# Mutating a minibinder against an ACT domain-containing protein

The target was an ACT domain-containing protein.

Target sequence: MITRIGRGKEISVGVINEVGALAKITSFLVNHSINIEAILGYATEEGQQAGLLFITDDNFSAIEALTEGGYHEVRENDVLIVEVENKPGSLKNISECLAGNSININYLYCTTCSEGCPAKVVLSTSNNNIAAKLLAEA

Starting binder sequence: GPELDIPYFYNVKNDIDVEVVVFDEDGNEVASKSATVTPEEAKNGYEFTLDASADDDIYTVTSYLIRNGKVKSTTSYELDADDQ

The two are predicted to dock like this:
Amino acid sequence: MITRIGRGKEISVGVINEVGALAKITSFLVNHSINIEAILGYATEEGQQAGLLFITDDNFSAIEALTEGGYHEVRENDVLIVEVENKPGSLKNISECLAGNSININYLYCTTCSEGCPAKVVLSTSNNNIAAKLLAEA
Amino acid sequence: GPELDIPYFYNVKNDIDVEVVVFDEDGNEVASKSATVTPEEAKNGYEFTLDASADDDIYTVTSYLIRNGKVKSTTSYELDADDQ
Repeated sequence: MITRIGRGKEISVGVINEVGALAKITSFLVNHSINIEAILGYATEEGQQAGLLFITDDNFSAIEALTEGGYHEVRENDVLIVEVENKPGSLKNISECLAGNSININYLYCTTCSEGCPAKVVLSTSNNNIAAKLLAEA
Repeated sequence: GPELDIPYFYNVKNDIDVEVVVFDEDGNEVASKSATVTPEEAKNGYEFTLDASADDDIYTVTSYLIRNGKVKSTTSYELDADDQ
């Protein structure tokens, strides 16, 4: 069950897909004492686009470190943050609500938190304003 | 005008300043509020409650994340007053 929904930001870093590119980024963040709390990695054909979408424990510091470290494709993207009860069917409810209203999910991924707090879904859709309204009413 | 509740999520290790500004359908500012938000509050979704002075159905909400007096991140979106 959805317990809360709001706006948030994720970090996007784009690179050319080659062996070790994503490992280099993650090691870079660890070396700057930045913890990755949720991540979605993607790649296309080798030699083409690859990248990471992620949430850290300090997104401001992460963006500054990556930018100063020479990563030029560093951005923040607007996302929805959907808090859900950690029980079966929570993601199904999100996906069915949006599909039933012709809203495409671009991607989603989840954060974890300390015991006793709800799970969070990082969500990007074809229309986040409408998605937020629909999910708030579900 | 309506009372608007605006949850906001952002992951940081230190306190951040957040300013929320609400605009009516004509683009006029009708409410604003600032707070210093702790990392735990930001991570769990800090809720700003504002009374908008207009009687519109749709508002534009702009949130500014501020560190050391500089705006570091901006989020802008439409809010339907009936979705509160």

All structures and outcomes described here were computed, and none reflects a measured affinity.

## N11D and K43L

The first variant combined N11D with K43L and ranked far worse than the starting design. The binder's loop residue N11 had hydrogen-bonded to target E37 and the T56 backbone, while its helix residue K43 had formed a salt bridge with that same E37. The variant could not be placed reliably on the target. Adding an acid and removing a base near E37 plausibly caused repulsion, though the two effects could not be separated.

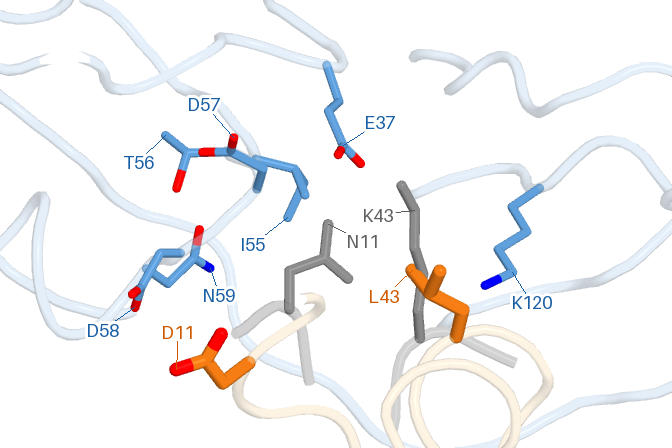
N11D and K43L laid onto the earlier pose, with old side chains gray, new ones orange and target residues, including E37, T56 and K120, blue. In every panel, a dashed line is a polar contact in that particular model; the description keeps to bonds found in a majority of the models.

## V12F and E47V

Pairing V12F with E47V gave a predicted loss. Binder V12 had rested against target F60 and shared a backbone hydrogen bond with D57, whereas binder E47 only grazed target R4. Phenylalanine may have crowded the loop, but there was no dependable pose in which to check.

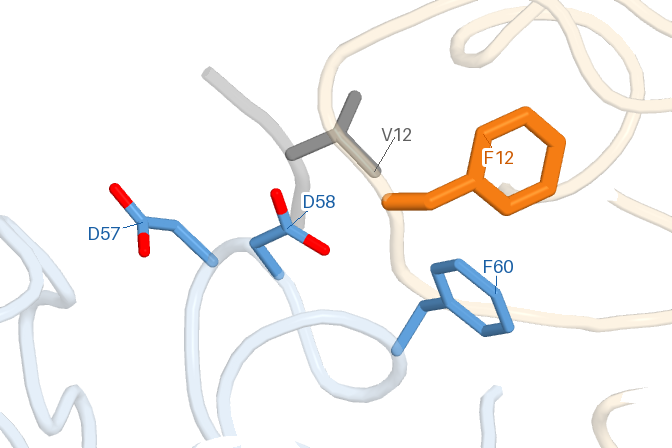
V12F beside target D57, D58 and F60.

## F9L

F9L made a poorer predicted binder. This loop phenylalanine had lain against target R4, G6, I81 and K120, with its backbone bonded to R7. With leucine the binding position became uncertain, suggesting that a smaller, branched side chain could not replace the flat ring.

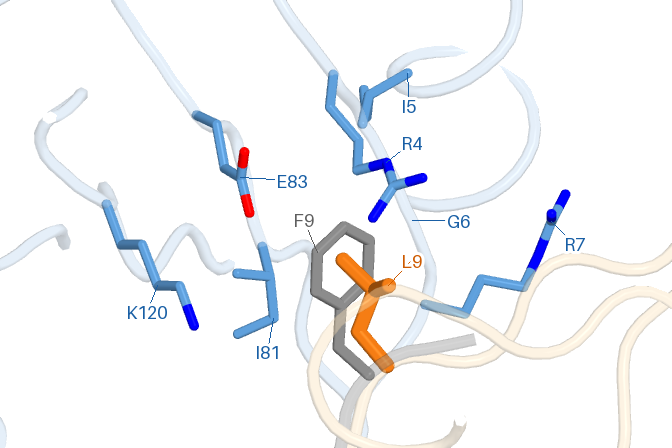
F9L among target residues including R4, G6, R7, I81 and K120.

## Y8F

Y8F brought a large predicted gain, and this variant became the parent sequence. The tyrosine, on the binder's first strand, had only brushed target R7, and phenylalanine made no lasting target contact.

The binder shifted, however. Its F9 now leaned on target R7, giving up the backbone bond there and its contacts with G6 and I81. Binder N11 gained a hydrogen bond to the target's K9 backbone and contact with N59. Removing the hydroxyl seems to have helped indirectly, by letting the adjoining loop settle differently.

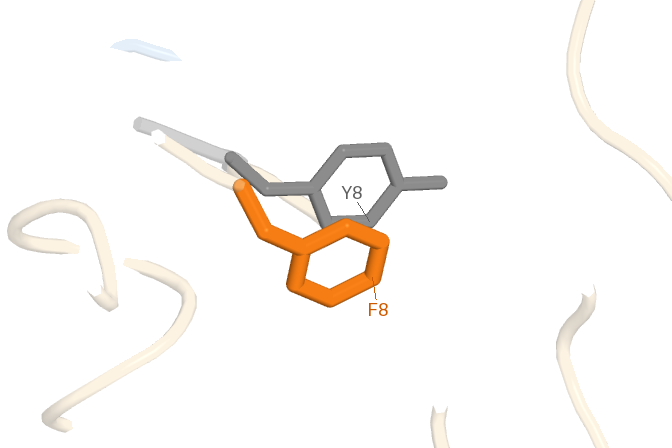
Y8F, with the old binder laid onto the new pose.

## S63D

S63D left the ranking about the same and was not kept. On the binder's fifth strand, aspartate formed a salt bridge with target K9 where serine had made no steady contact. Binder R67, S73 and T75 also gained contacts, but N11 lost its new ones and K13 lost a backbone bond to target D57. Gains along the strands may have been offset in the loop.

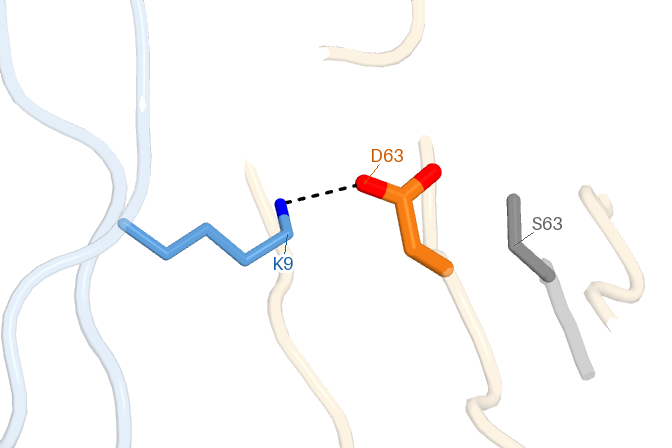
S63D and target K9.

## E47V and R67K

With E47V and R67K, the modelled interface deteriorated. Binder position 47 had no steady target contact before or after. R67 had formed a salt bridge with target D58, hydrogen-bonded to S61 and touched F60. Lysine kept only F60 and paired with target E64 instead, while the binder's N11 and K13 lost contacts. That may have been a poor exchange, although E47V could also have contributed.

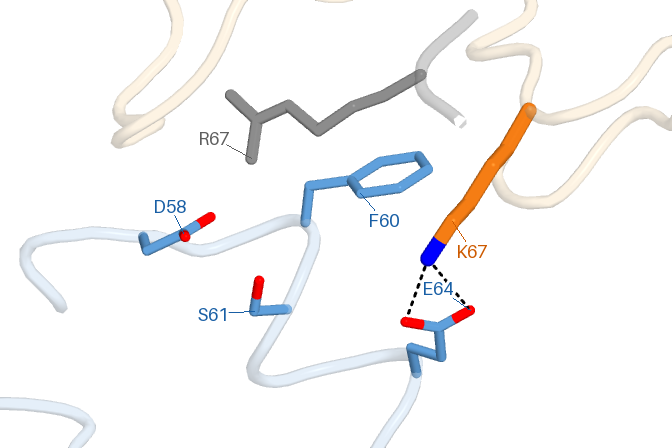
R67K with target D58, F60, S61 and E64.

## V22I and K70E

The variant carrying V22I and K70E ranked worse. Neither residue at binder position 22 engaged the target. K70 had formed a salt bridge with target E64, which glutamate could not maintain, and binder R67 and K72 lost contacts too. Charge reversal near an acidic surface is the likelier cause, but it was not tested alone.

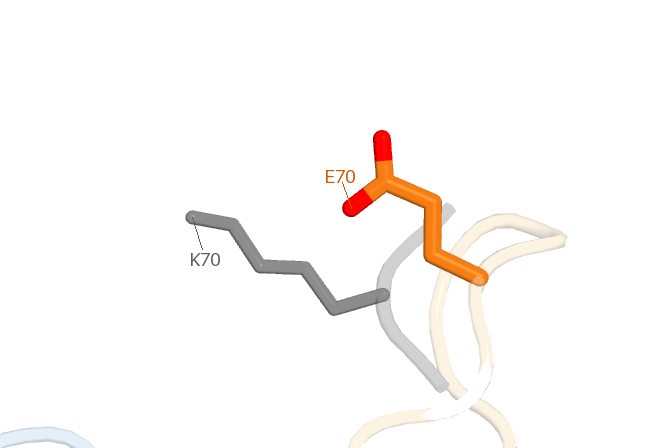
K70E, with the old binder laid onto the new pose.

## D56A

D56A produced a predicted loss. This binder loop position had no steady target contact in either form, yet binder R67, K70 and K72 let go of target D58, E64 and I63, respectively. The contacts do not explain how the effect reached them.

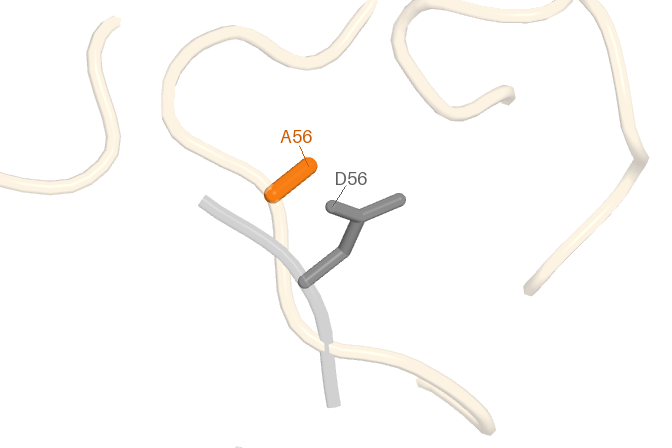
D56A in the binder.

## I66L

The modelled interface deteriorated with I66L. Leucine, on the binder's fifth strand, gained only a glancing contact with target F60. Binder R67 switched from target D58 to E64, while binder K70 lost E64 and K72 lost target I63. Disturbing these neighbours may have cost more than leucine added.

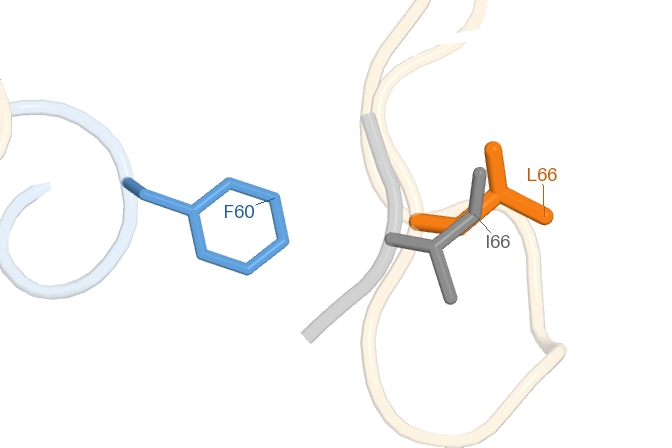
I66L near target F60.

## S63D and R67K

Together, S63D and R67K ranked better, and both joined Y8F in the parent sequence. Binder D63 formed a salt bridge with target K9, and binder K67 formed one with target E64 while lying against F60. On the next strand, S73 hydrogen-bonded to target E76, and T75 reached target K9 and N77. The binder's N11 and K13 again gave up some contacts.

S63D alone had been neutral, and R67K had ranked worse alongside E47V. The gain may therefore have depended on the combination, with complementary charges holding one strand against both a basic and an acidic target residue.

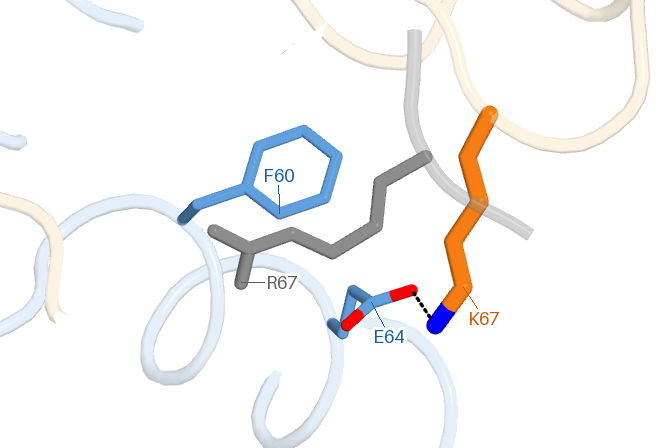
R67K with target F60 and E64, the old binder laid onto the new pose.

## D51K and I58E

D51K with I58E gave a large predicted loss against the new parent sequence. Neither strand position had steady target contact before or after, but binder T75 lost its hydrogen bond to target K9 and its contacts with N77 and D78. The altered charges may have disturbed the binder's own sheet.

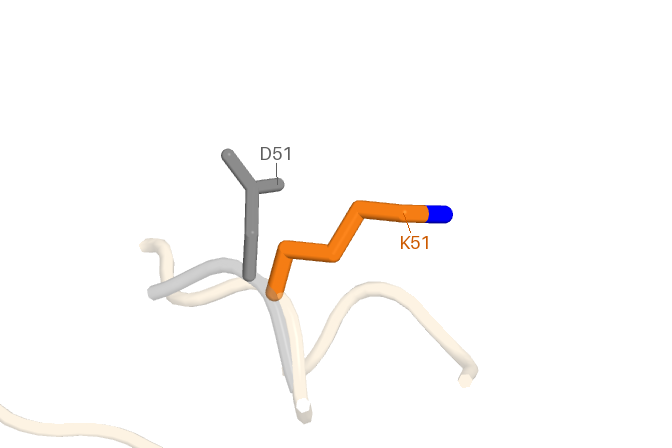
D51K in the binder.

## A81P

A81P made little difference to the ranking and was not retained. Neither alanine nor proline engaged the target from this loop. The backbone hydrogen bond from binder E78 to target N129 disappeared, apparently at little cost.

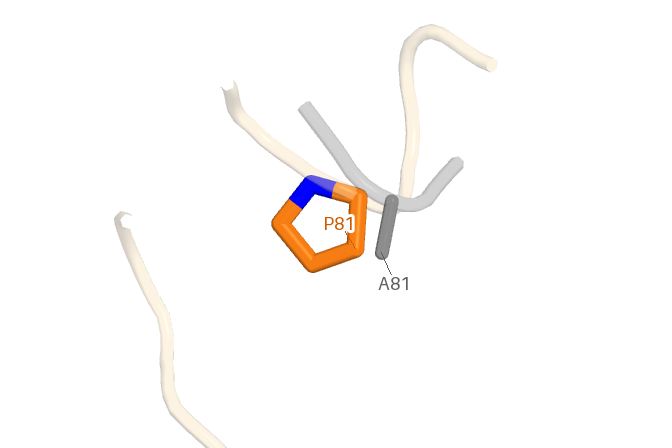
A81P in the binder.

## N11L

N11L yielded a far poorer predicted binder. Leucine preserved the backbone bond with target N59, but its nonpolar side chain could not reproduce asparagine's hydrogen bond to the target's T56 backbone. Leaving that backbone group without its partner was probably costly. Binder Y77 and E78 also lost contact with target N129.

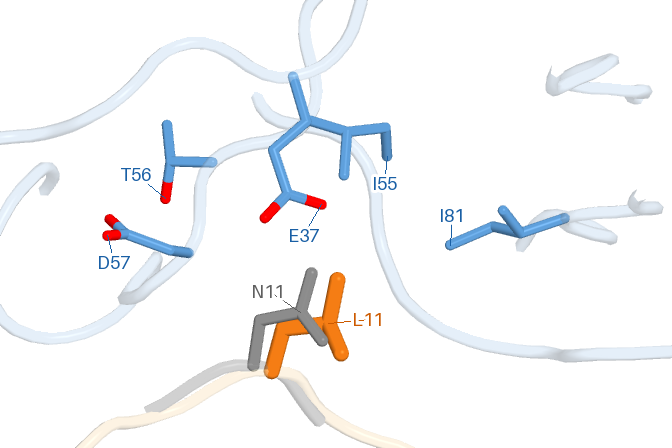
N11L with target E37, I55, T56, D57 and I81.

## I66L on the later parent sequence

This time I66L ranked about level with the parent sequence and was left out. Leucine again just brushed target F60, but no other contacts changed. The interactions it had disrupted before were already absent, which may explain why the same mutation was now tolerated.

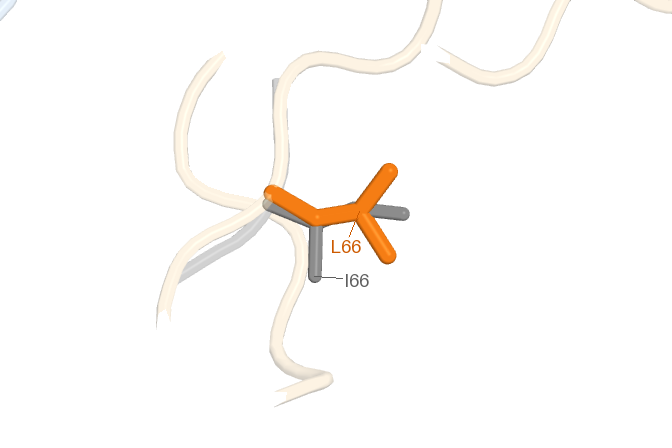
I66L in the binder.

## D63Y and T75A

Combining D63Y and T75A made the modelled interface deteriorate sharply. Both original residues had held target K9, D63 through a salt bridge and T75 through a hydrogen bond, and T75 had also touched target N77 and D78. Neither replacement kept a steady contact, and binder Y10, L65 and K67 lost interactions around target F60 and E64. This suggests that K9 needed polar partners, without showing which mattered more.

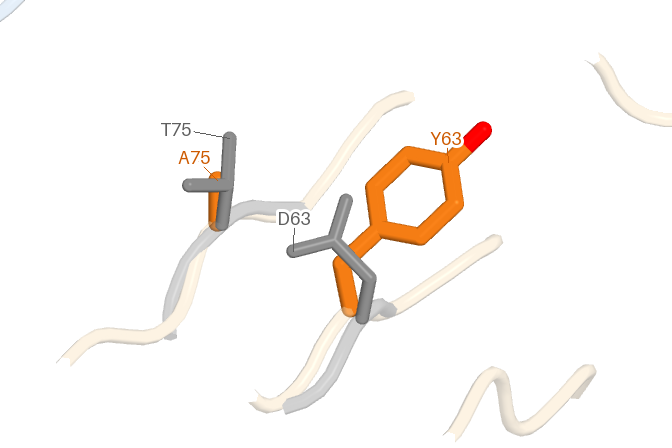
D63Y and T75A, with the old binder laid onto the new pose.

## L79K

L79K ranked far worse. Leucine, on the binder's sixth strand, had only skimmed target N129, and lysine found no steady partner. The pose shifted, breaking binder D63's salt bridge to target K9 and Y10's hydrogen bond to the target's F60 backbone. Leucine may have mattered more for positioning the binder than for direct contact.

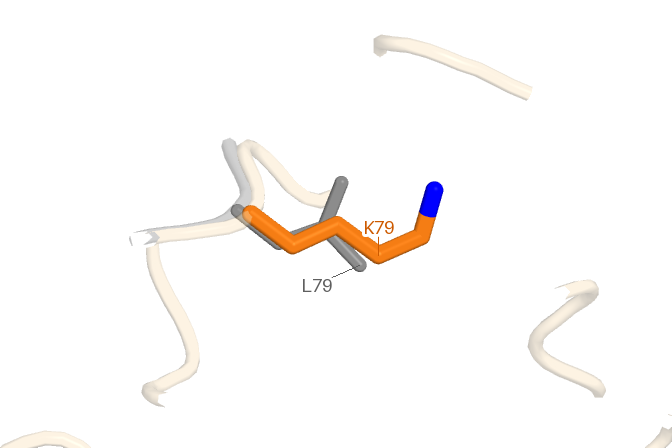
L79K, with the old binder laid onto the new pose.

## N14R and D56A

N14R plus D56A gave no clear predicted gain or loss, and neither was kept. Both loop positions remained without steady target contacts. The earlier penalty for D56A did not recur, perhaps because the parent sequence had changed or because N14R compensated.

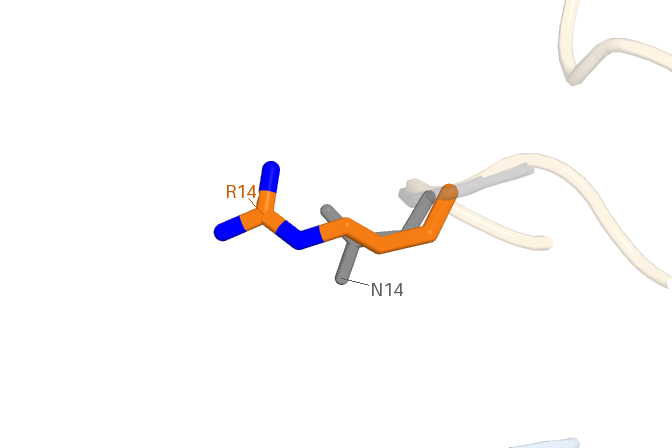
N14R in the binder.

## N11D and Y77W

N11D with Y77W made a poorer predicted binder. Tryptophan touched target N129 as tyrosine had, though binder E78 lost its backbone bond there. Aspartate kept the backbone bond to target N59, but lost the bond to T56 and sat against acidic D57. Like leucine, a charged aspartate has no side-chain hydrogen bond donor, which could explain why every variant at position 11 fell behind. A contribution from Y77W remained possible.

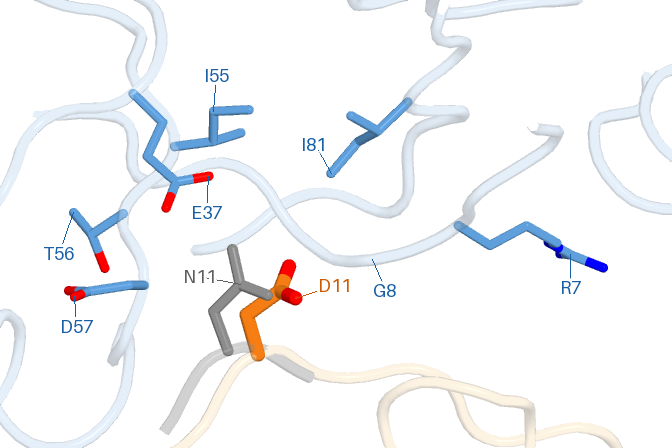
N11D among target residues including E37, I55, T56 and D57.

## Y10F

Y10F caused a large predicted loss. The binder's Y10 had nestled among target K9, N59, F60 and E76, hydrogen-bonding to E76 and the F60 backbone. Without the hydroxyl, no reliable pose emerged, so those bonds probably anchored the loop. The same substitution had helped at position 8, where tyrosine made no hydrogen bond to the target.

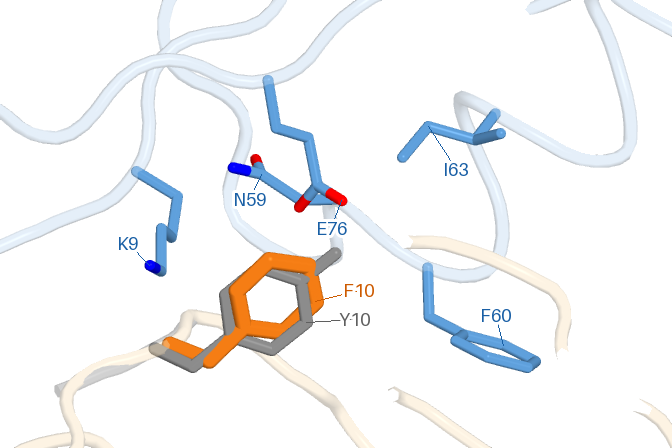
Y10F with target K9, N59, F60, I63 and E76.

## The final design: Y8F, S63D and R67K

The best design carried Y8F, S63D and R67K. It ranked far better than the start, and its interface was predicted with confidence.

Final binder sequence: GPELDIPFFYNVKNDIDVEVVVFDEDGNEVASKSATVTPEEAKNGYEFTLDASADDDIYTVTDYLIKNGKVKSTTSYELDADDQ

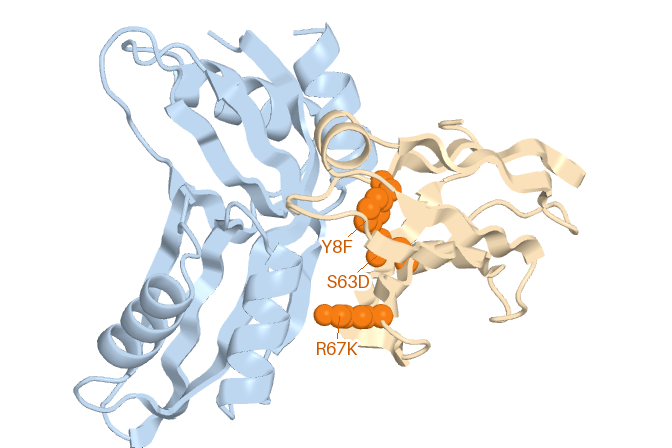
The final complex, with the target pale blue, the binder pale orange and side chains that differ from the start shown as orange spheres.

## What this target wants from a binder

The predictions favored a binder loop with an aromatic ring at position 9 against target R7, tyrosine at 10 bonding to target E76 and the F60 backbone, and asparagine at 11 bonding to the target's T56 backbone. Just before that loop, they preferred phenylalanine to tyrosine at 8.

Along the strands, they favored aspartate at 63 together with lysine at 67, facing target K9 and E64. The binder's small polar S73 and T75 supplied hydrogen bonds to target E76 and K9, while its I16, L65, K67 and K72 gathered around target F60.

The predictions argued against removing the hydrogen-bonding groups at binder positions 10 and 11, stripping target K9 of its partners, or adding acids near target E37, D57 and E64, although the last two lessons came from paired mutations. New charges with little direct target contact also fared badly in L79K and in D51K with I58E, so even peripheral positions were not always free to change.